# Single substitutions in an antibody Fv against a Hyphomicrobiales histidine kinase

The target was a histidine kinase from Hyphomicrobiales, in a sequence that may represent one domain of the protein.

Target sequence: MSMTPGPVIVVDDDAAVRQSLKFALELEGMNVRVYESGAELLAEPELPADGCLVVDYYMPSMNGVELMDRLRRRLVKLPAILITARATDDMRKRAAHSGFRQVIEKPLEDSTLLDSIRGVLSTPA

Starting antibody Fv: VH: QVQLQQSGPRLVRPSQTLSLTCAISGDFISSSIYFWSWIRQSPSRGLEWLGRTYYRRGWKNDYAVSVKSRITVNPDTSRNQFTLQLNSVTPEDTALYYCARSTFIWSELTLLGFDYWGQGTLVTVSS VL: QSALTQPASVSGSPGQSITISCTGTSSDIGYYNFVNWYQQHPDKAPKVLLYEASKRASGVSSRFSGSKSGNTASLTISGLQAEDQADYHCSSLVSSRTPVFGGGTKLTVL

The predicted pose of the binder on its target:
Amino acid sequence: MSMTPGPVIVVDDDAAVRQSLKFALELEGMNVRVYESGAELLAEPELPADGCLVVDYYMPSMNGVELMDRLRRRLVKLPAILITARATDDMRKRAAHSGFRQVIEKPLEDSTLLDSIRGVLSTPA
Amino acid sequence: QVQLQQSGPRLVRPSQTLSLTCAISGDFISSSIYFWSWIRQSPSRGLEWLGRTYYRRGWKNDYAVSVKSRITVNPDTSRNQFTLQLNSVTPEDTALYYCARSTFIWSELTLLGFDYWGQGTLVTVSS
Amino acid sequence: QSALTQPASVSGSPGQSITISCTGTSSDIGYYNFVNWYQQHPDKAPKVLLYEASKRASGVSSRFSGSKSGNTASLTISGLQAEDQADYHCSSLVSSRTPVFGGGTKLTVL
């Protein structure tokens, strides 16, 4: 019996990016949920036990690292990947401290994000 | 420069199989960013997407619901081409058939439309 | 019956602006932002004008512009010219990630 992989949860304020990622990831057979903000995600009463978070760093009101800190305080243990237009050494350190497994700098290469997500989904928390 | 060249018979009898070929030059059919489609056009139905083949960790196919039971689209990497087979044709399958490419660009997170088309093949289905 | 609804015809005089609508549902135009517009002259294959609702394909004049609001996309041609006389098709992806087309619009330049 094979387990169904958990969803990929994308948080990004850019509607074009959200919909393009939803298309590309669903084409690869993934179950995708999209949110336009950290606040929208935090409003969910229950998050799945398995899956992968894909979080944009630069968002209005609450950046991706702040979102992750709040999720961890709620005992959400989902593995997470941070996506950013610009990664600094300081950002990478703060992301790692908040529990992100990887920081990926835009623009994306065609296999990098997919391989990271597949690696996360094949290694349950 | 990318070019799509179509070939195949222009007259097919009812109940037979319609077969067309699209040869690709200037690019590789196995590139993972491309989708290779068949689209037909008739006065009564306009443009109608039929199906595609593409390579994403293996060859994949998607077909329009209207033809799903009768259609096959096959890649041929050695000849850098792909084919359409449409079984059990009727006169309502008479149309101008095109092959076309579309592209997903990961670095821009964008899906381009059908940017390259074959020259078209008018296929008549009649006795 | 086309999945996407376009007017059957539209006309305008040289120098005017015209707009062609493409209306679908939340399961297609409203689901993704992947709306394309194609121009087709007689006896020619379609040529992509716009992708992602509003982005121009390479070599397409800035006279062609597009927008999307809810379940309706629009193509606008400004500064209408005689060579703009053609058929115009919209397309979108349905939620199952496969393409559908509108019925097409014949543009007549008066």

The site comprised a helical stretch of the target from A16 to E28, the loop P107 to E109, and helical residues between D110 and R118. It mixed hydrophobic side chains with charged ones, most of them acidic. Residues were numbered sequentially along each chain, without an antibody numbering scheme. All structures and binding effects came from computation, and none was measured. Each step made one substitution in the working design, the best design up to that point.

## 1. Heavy-chain R56D

R56D replaced a CDR-H2 arginine that lay against target E28 and formed a salt bridge with it. The predicted interaction with the target suffered greatly, and the substitution was discarded. The variant could not be placed reliably on the target, so its contacts were unknown. The charge reversal probably turned attraction to E28 into repulsion.

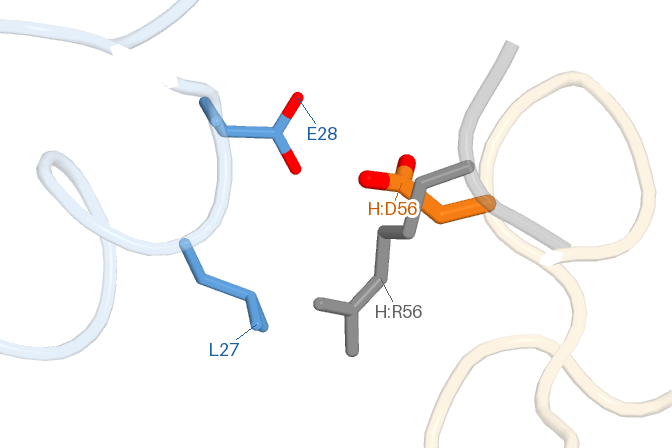
Heavy-chain R56D is shown with the old side chain in gray, the new one in orange, and target L27 and E28 in blue. Each close-up shows one of several predicted models, with close polar atoms joined by dashes; a bond that most other predictions lack is treated as absent in the text.

## 2. Heavy-chain R57G

R57G removed the neighboring arginine, which rested against the similarly charged target R118. The variant was predicted to bind about as well as the working design, which kept R57. Glycine made no persistent target contact. Relief from repulsion may have offset the lost packing.

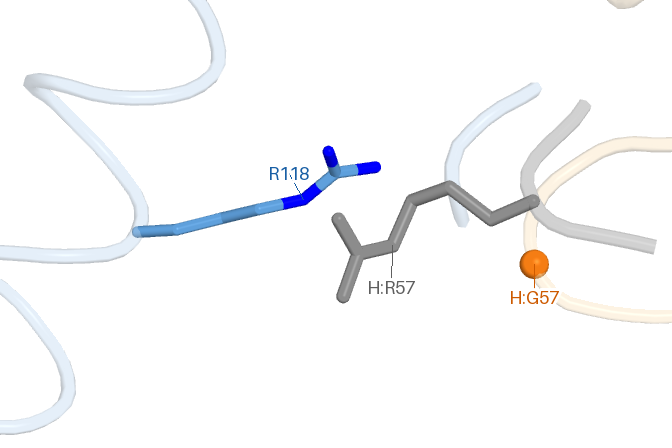
Heavy-chain R57G is shown with target R118.

## 3. Heavy-chain S31K

S31K put lysine in place of a CDR-H1 serine that had no stable contact with the target. The variant gained predicted affinity and became the working design. The lysine also lacked stable contacts, so direct interactions did not explain the gain. Longer-range attraction to the acidic site was one possibility.

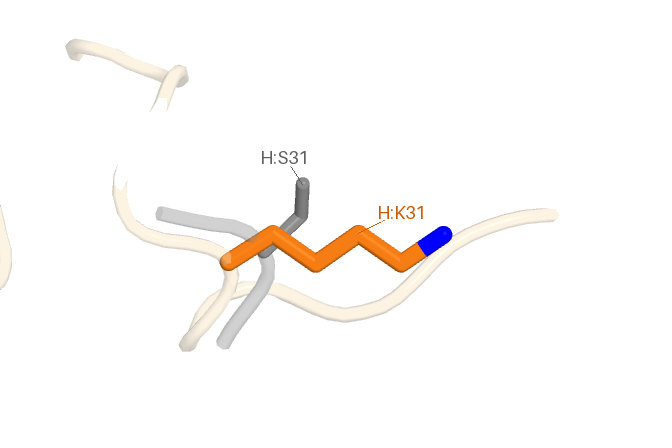
Heavy-chain S31K is shown with no target residue near enough to draw.

## 4. Heavy-chain F35L

F35L altered a CDR-H1 phenylalanine that leaned on target L27. When it was introduced, modelled binding was left essentially unchanged, and F35 was retained. Leucine touched both target F23 and L27, while heavy-chain K60 gained hydrogen bonds to the target backbone at L27 and E28. An aliphatic side chain apparently served this hydrophobic contact as well as a ring.

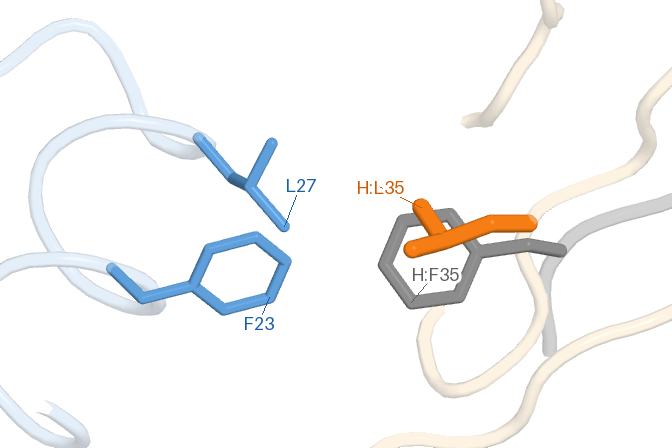
Heavy-chain F35L is shown with target F23 and L27.

## 5. Light-chain R97N

R97N shortened a CDR-L3 side chain that lay across target F23, E26 and L27 and formed a salt bridge with E26. Computed binding was on par with that of the working design, so R97 stayed.

Asparagine still touched F23 and hydrogen-bonded to E26. Heavy-chain Y54 lost target L27, but heavy-chain K60 bonded to that residue's backbone, heavy-chain F104 reached target S20, and light-chain Y32 reached target Q19. These contacts may have compensated for the salt bridge.

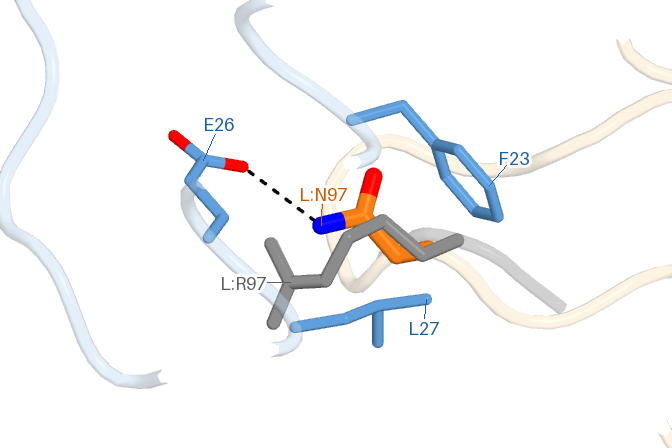
Light-chain R97N is shown with target F23, E26 and L27.

## 6. Heavy-chain G58R

G58R added a charged side chain at a CDR-H2 glycine with no lasting target contact. The predicted interaction was essentially unaffected, and the substitution was not kept. Arginine found no partner, although heavy-chain F104 picked up target S20. Extra positive charge did not appear to help at every position.

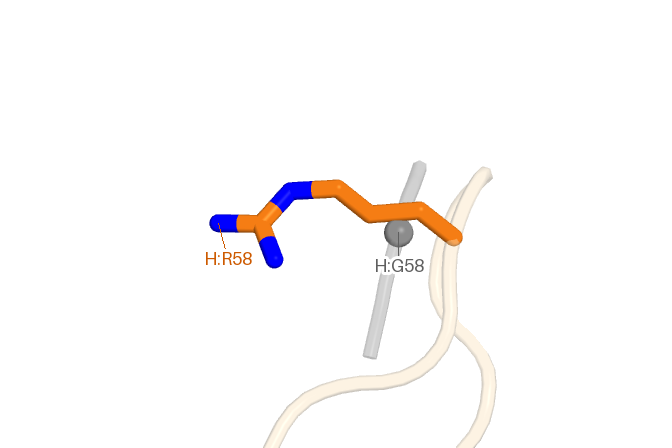
Heavy-chain G58R is shown with no target residue within drawing range.

## 7. Heavy-chain L109Y

L109Y enlarged a CDR-H3 leucine that nestled among target V17, L21 and L108 and made a backbone hydrogen bond to S20. The variant was a worse predicted binder than the working design and was dropped.

Tyrosine kept these interactions except the one with L21. New contacts from heavy-chain F104 to target S20 and light-chain Y32 to target K22 did not make up the deficit. The bulky, hydroxyl-bearing ring probably fitted this hydrophobic patch less well.

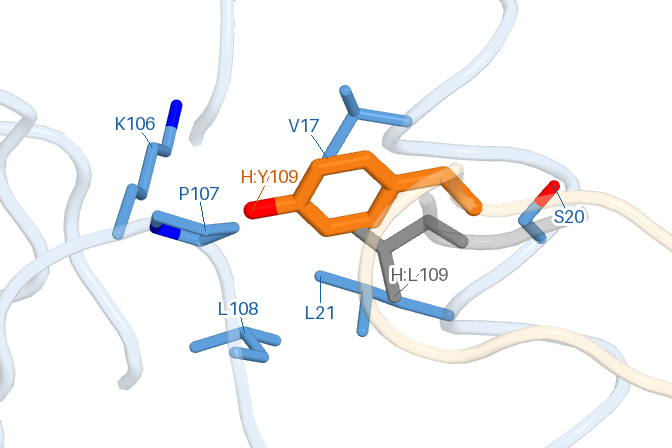
Heavy-chain L109Y is shown with target V17, S20, L21, K106, P107 and L108.

## 8. Light-chain P99W

P99W exchanged a CDR-L3 proline, which did not consistently touch the target, for tryptophan. Computed affinity rose, and the substitution joined heavy-chain S31K in the working design.

Tryptophan did not engage the target either. Heavy-chain F104 gained contact with target S20, but this had also happened in steps without improvement, so the contacts left the result unexplained. An indirect effect on loop shape or on packing between the antibody chains was possible.

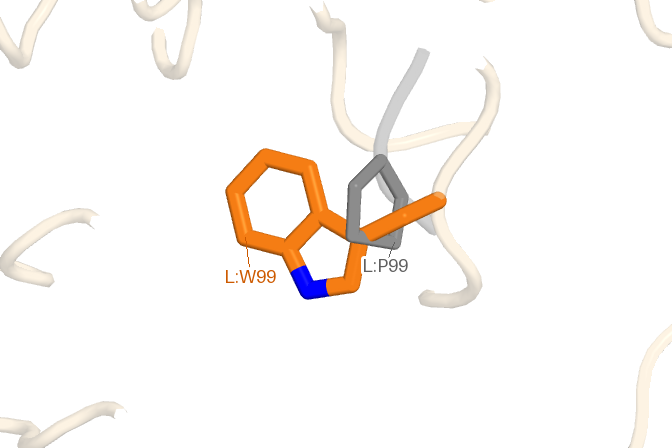
Light-chain P99W is shown with no target residue close enough to include.

## 9. Light-chain Y31Q

Y31Q replaced a CDR-L1 tyrosine that rested on target K22 and hydrogen-bonded to E26. Its introduction weakened predicted binding, and Y31 was retained.

Glutamine made only a backbone hydrogen bond with target Q19. Light-chain Y32 lost its contact with target F23 and its bond to E26, and heavy-chain F104 lost target S20, although light-chain R97 bonded to the E26 backbone. The tyrosine probably both held the helix and positioned its neighbor.

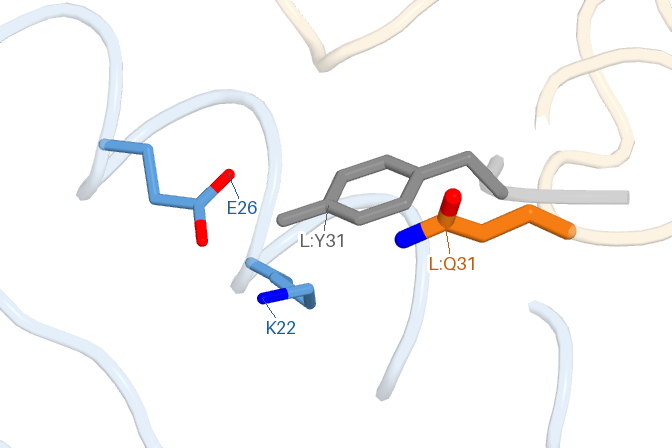
Light-chain Y31Q is shown with target K22 and E26.

## 10. Light-chain Y32K

Y32K changed the adjacent tyrosine, which covered target K22 and F23 and also hydrogen-bonded to E26. Modelled binding was far weaker than that of the working design, and the variant was rejected.

Lysine only grazed target Q19. Light-chain Y31 lost its packing against K22, and light-chain R97 its packing against F23 and E26. Light-chain S96 gained contact with F23 and a hydrogen bond to E26, and R97 bonded to the E26 backbone. Losing the ring, perhaps together with repulsion from K22, seemed to disrupt this side of the interface.

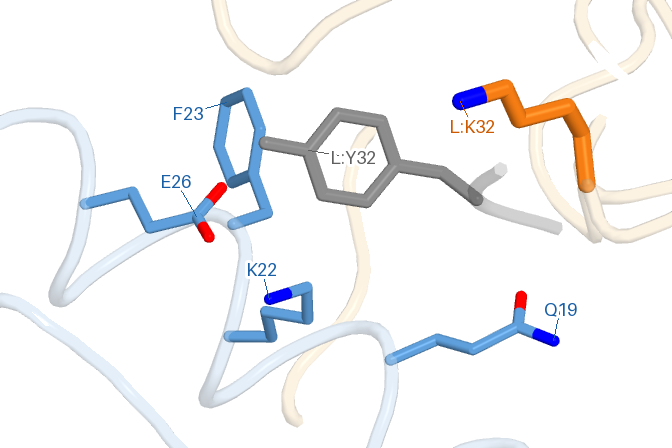
Light-chain Y32K is shown with target Q19, K22, F23 and E26.

## 11. Heavy-chain Y54L

Y54L substituted leucine for a CDR-H2 tyrosine lying against target L27. The computed interaction was largely unaffected, and the working design stood. Leucine scarcely reached L27, while heavy-chain K60 gained a hydrogen bond to the L27 backbone. Either the ring contributed little or the new bond offset its loss.

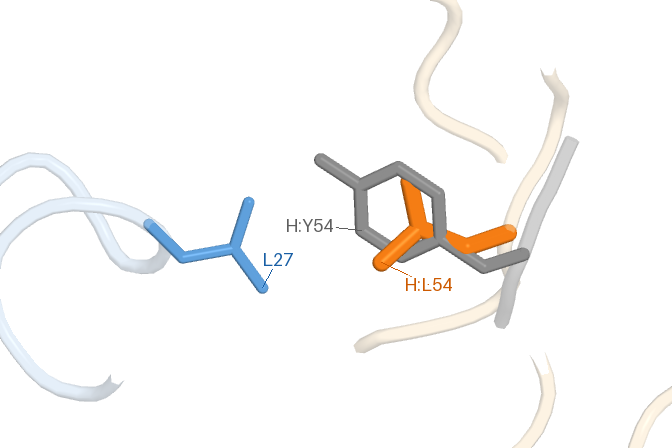
Heavy-chain Y54L is shown with target L27.

## 12. Heavy-chain L109K

L109K placed a charge where leucine contacted target V17, L21 and L108. The variant was predicted to be a worse binder than the working design and was set aside.

Lysine preserved the V17 contact and the backbone hydrogen bond to S20, but lost L21 and L108 and sat near target K106. Elsewhere, heavy-chain W106 gained contact with L21 and a hydrogen bond to target D110, and light-chain N33 made a backbone hydrogen bond with target Q19. Together with L109Y, this suggested a preference for a compact nonpolar residue, with charge repulsion a likely added cost for lysine.

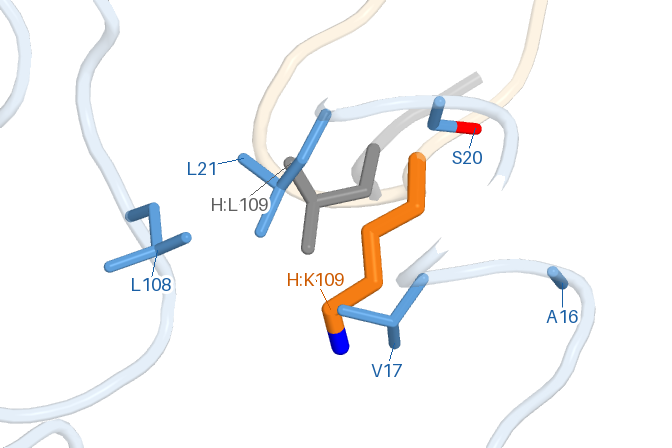
Heavy-chain L109K is shown with target A16, V17, S20, L21 and L108.

## 13. Light-chain F34Q

F34Q removed a CDR-L1 ring that sat against target Q19, S20 and F23. The variant lost predicted affinity and was not carried forward. Glutamine hydrogen-bonded to S20 but did not reproduce the packing. Heavy-chain W106 also lost target L108, and heavy-chain L109 lost target L21. A polar bond was apparently a poor exchange for broad aromatic contact.

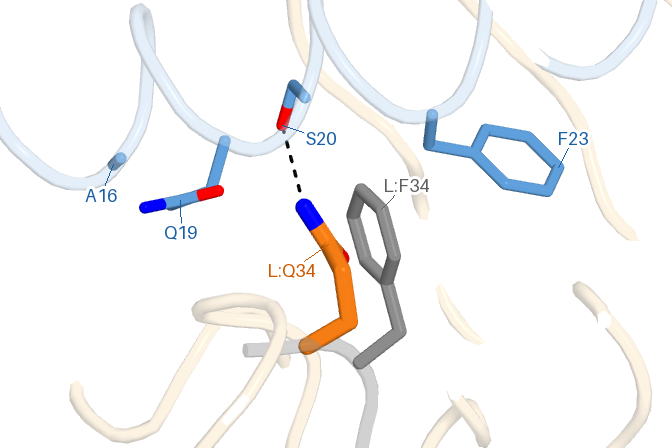
Light-chain F34Q is shown with target A16, Q19, S20 and F23.

## 14. Heavy-chain W106L

W106L replaced a CDR-H3 tryptophan that spanned target A24, L108, E109, D110, L113 and L114. When it was introduced, predicted binding improved, and the variant became the working design.

Leucine contacted target S20, L21, L108 and D110. Heavy-chain R56 gained contact with target L27 and a salt bridge to D110, and heavy-chain R57 formed a salt bridge with target D115. Heavy-chain L109 lost target L21 and L108, and light-chain F34 lost target S20. The smaller side chain may have taken over part of the hydrophobic patch while letting the arginines approach the aspartates.

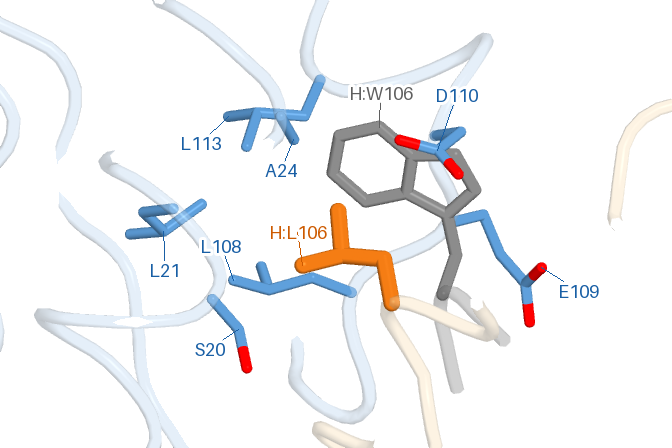
Heavy-chain W106L is shown with target S20, L21, A24, L108, E109, D110 and L113.

## Final design and the preferences of the site

The best design combined heavy-chain S31K/W106L with light-chain P99W. It was predicted to bind far better than the starting Fv, and its interface was modelled with confidence.

Final sequence: VH: QVQLQQSGPRLVRPSQTLSLTCAISGDFISKSIYFWSWIRQSPSRGLEWLGRTYYRRGWKNDYAVSVKSRITVNPDTSRNQFTLQLNSVTPEDTALYYCARSTFILSELTLLGFDYWGQGTLVTVSS VL: QSALTQPASVSGSPGQSITISCTGTSSDIGYYNFVNWYQQHPDKAPKVLLYEASKRASGVSSRFSGSKSGNTASLTISGLQAEDQADYHCSSLVSSRTWVFGGGTKLTVL

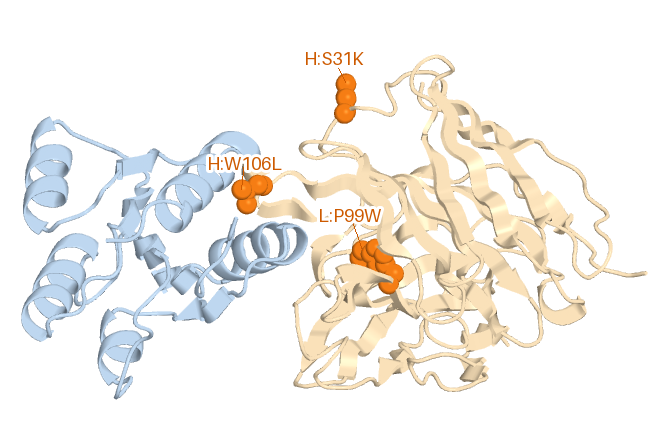
The whole final complex is shown with the target in pale blue, the binder in pale orange and the substituted side chains as orange spheres.

The predictions favored aromatic residues at light-chain 31, 32 and 34, against target Q19, K22 and F23, with the tyrosines hydrogen-bonding to E26. Heavy-chain F104 and L111 and light-chain L93 also surrounded F23 but were never varied. In CDR-H3, leucine was preferred at heavy-chain 106 and 109, on either side of the backbone hydrogen bond from S107 to target L108. Arginine at heavy-chain 56 suited target E28 and D110. Heavy-chain K31 and light-chain W99 helped without steady target contact, while heavy-chain 35, 54, 57 and 58 and light-chain 97 tolerated the substitutions tried.

The predictions disfavored an acidic residue at heavy-chain 56, tyrosine or lysine at heavy-chain 109, and flexible polar side chains in place of the CDR-L1 rings.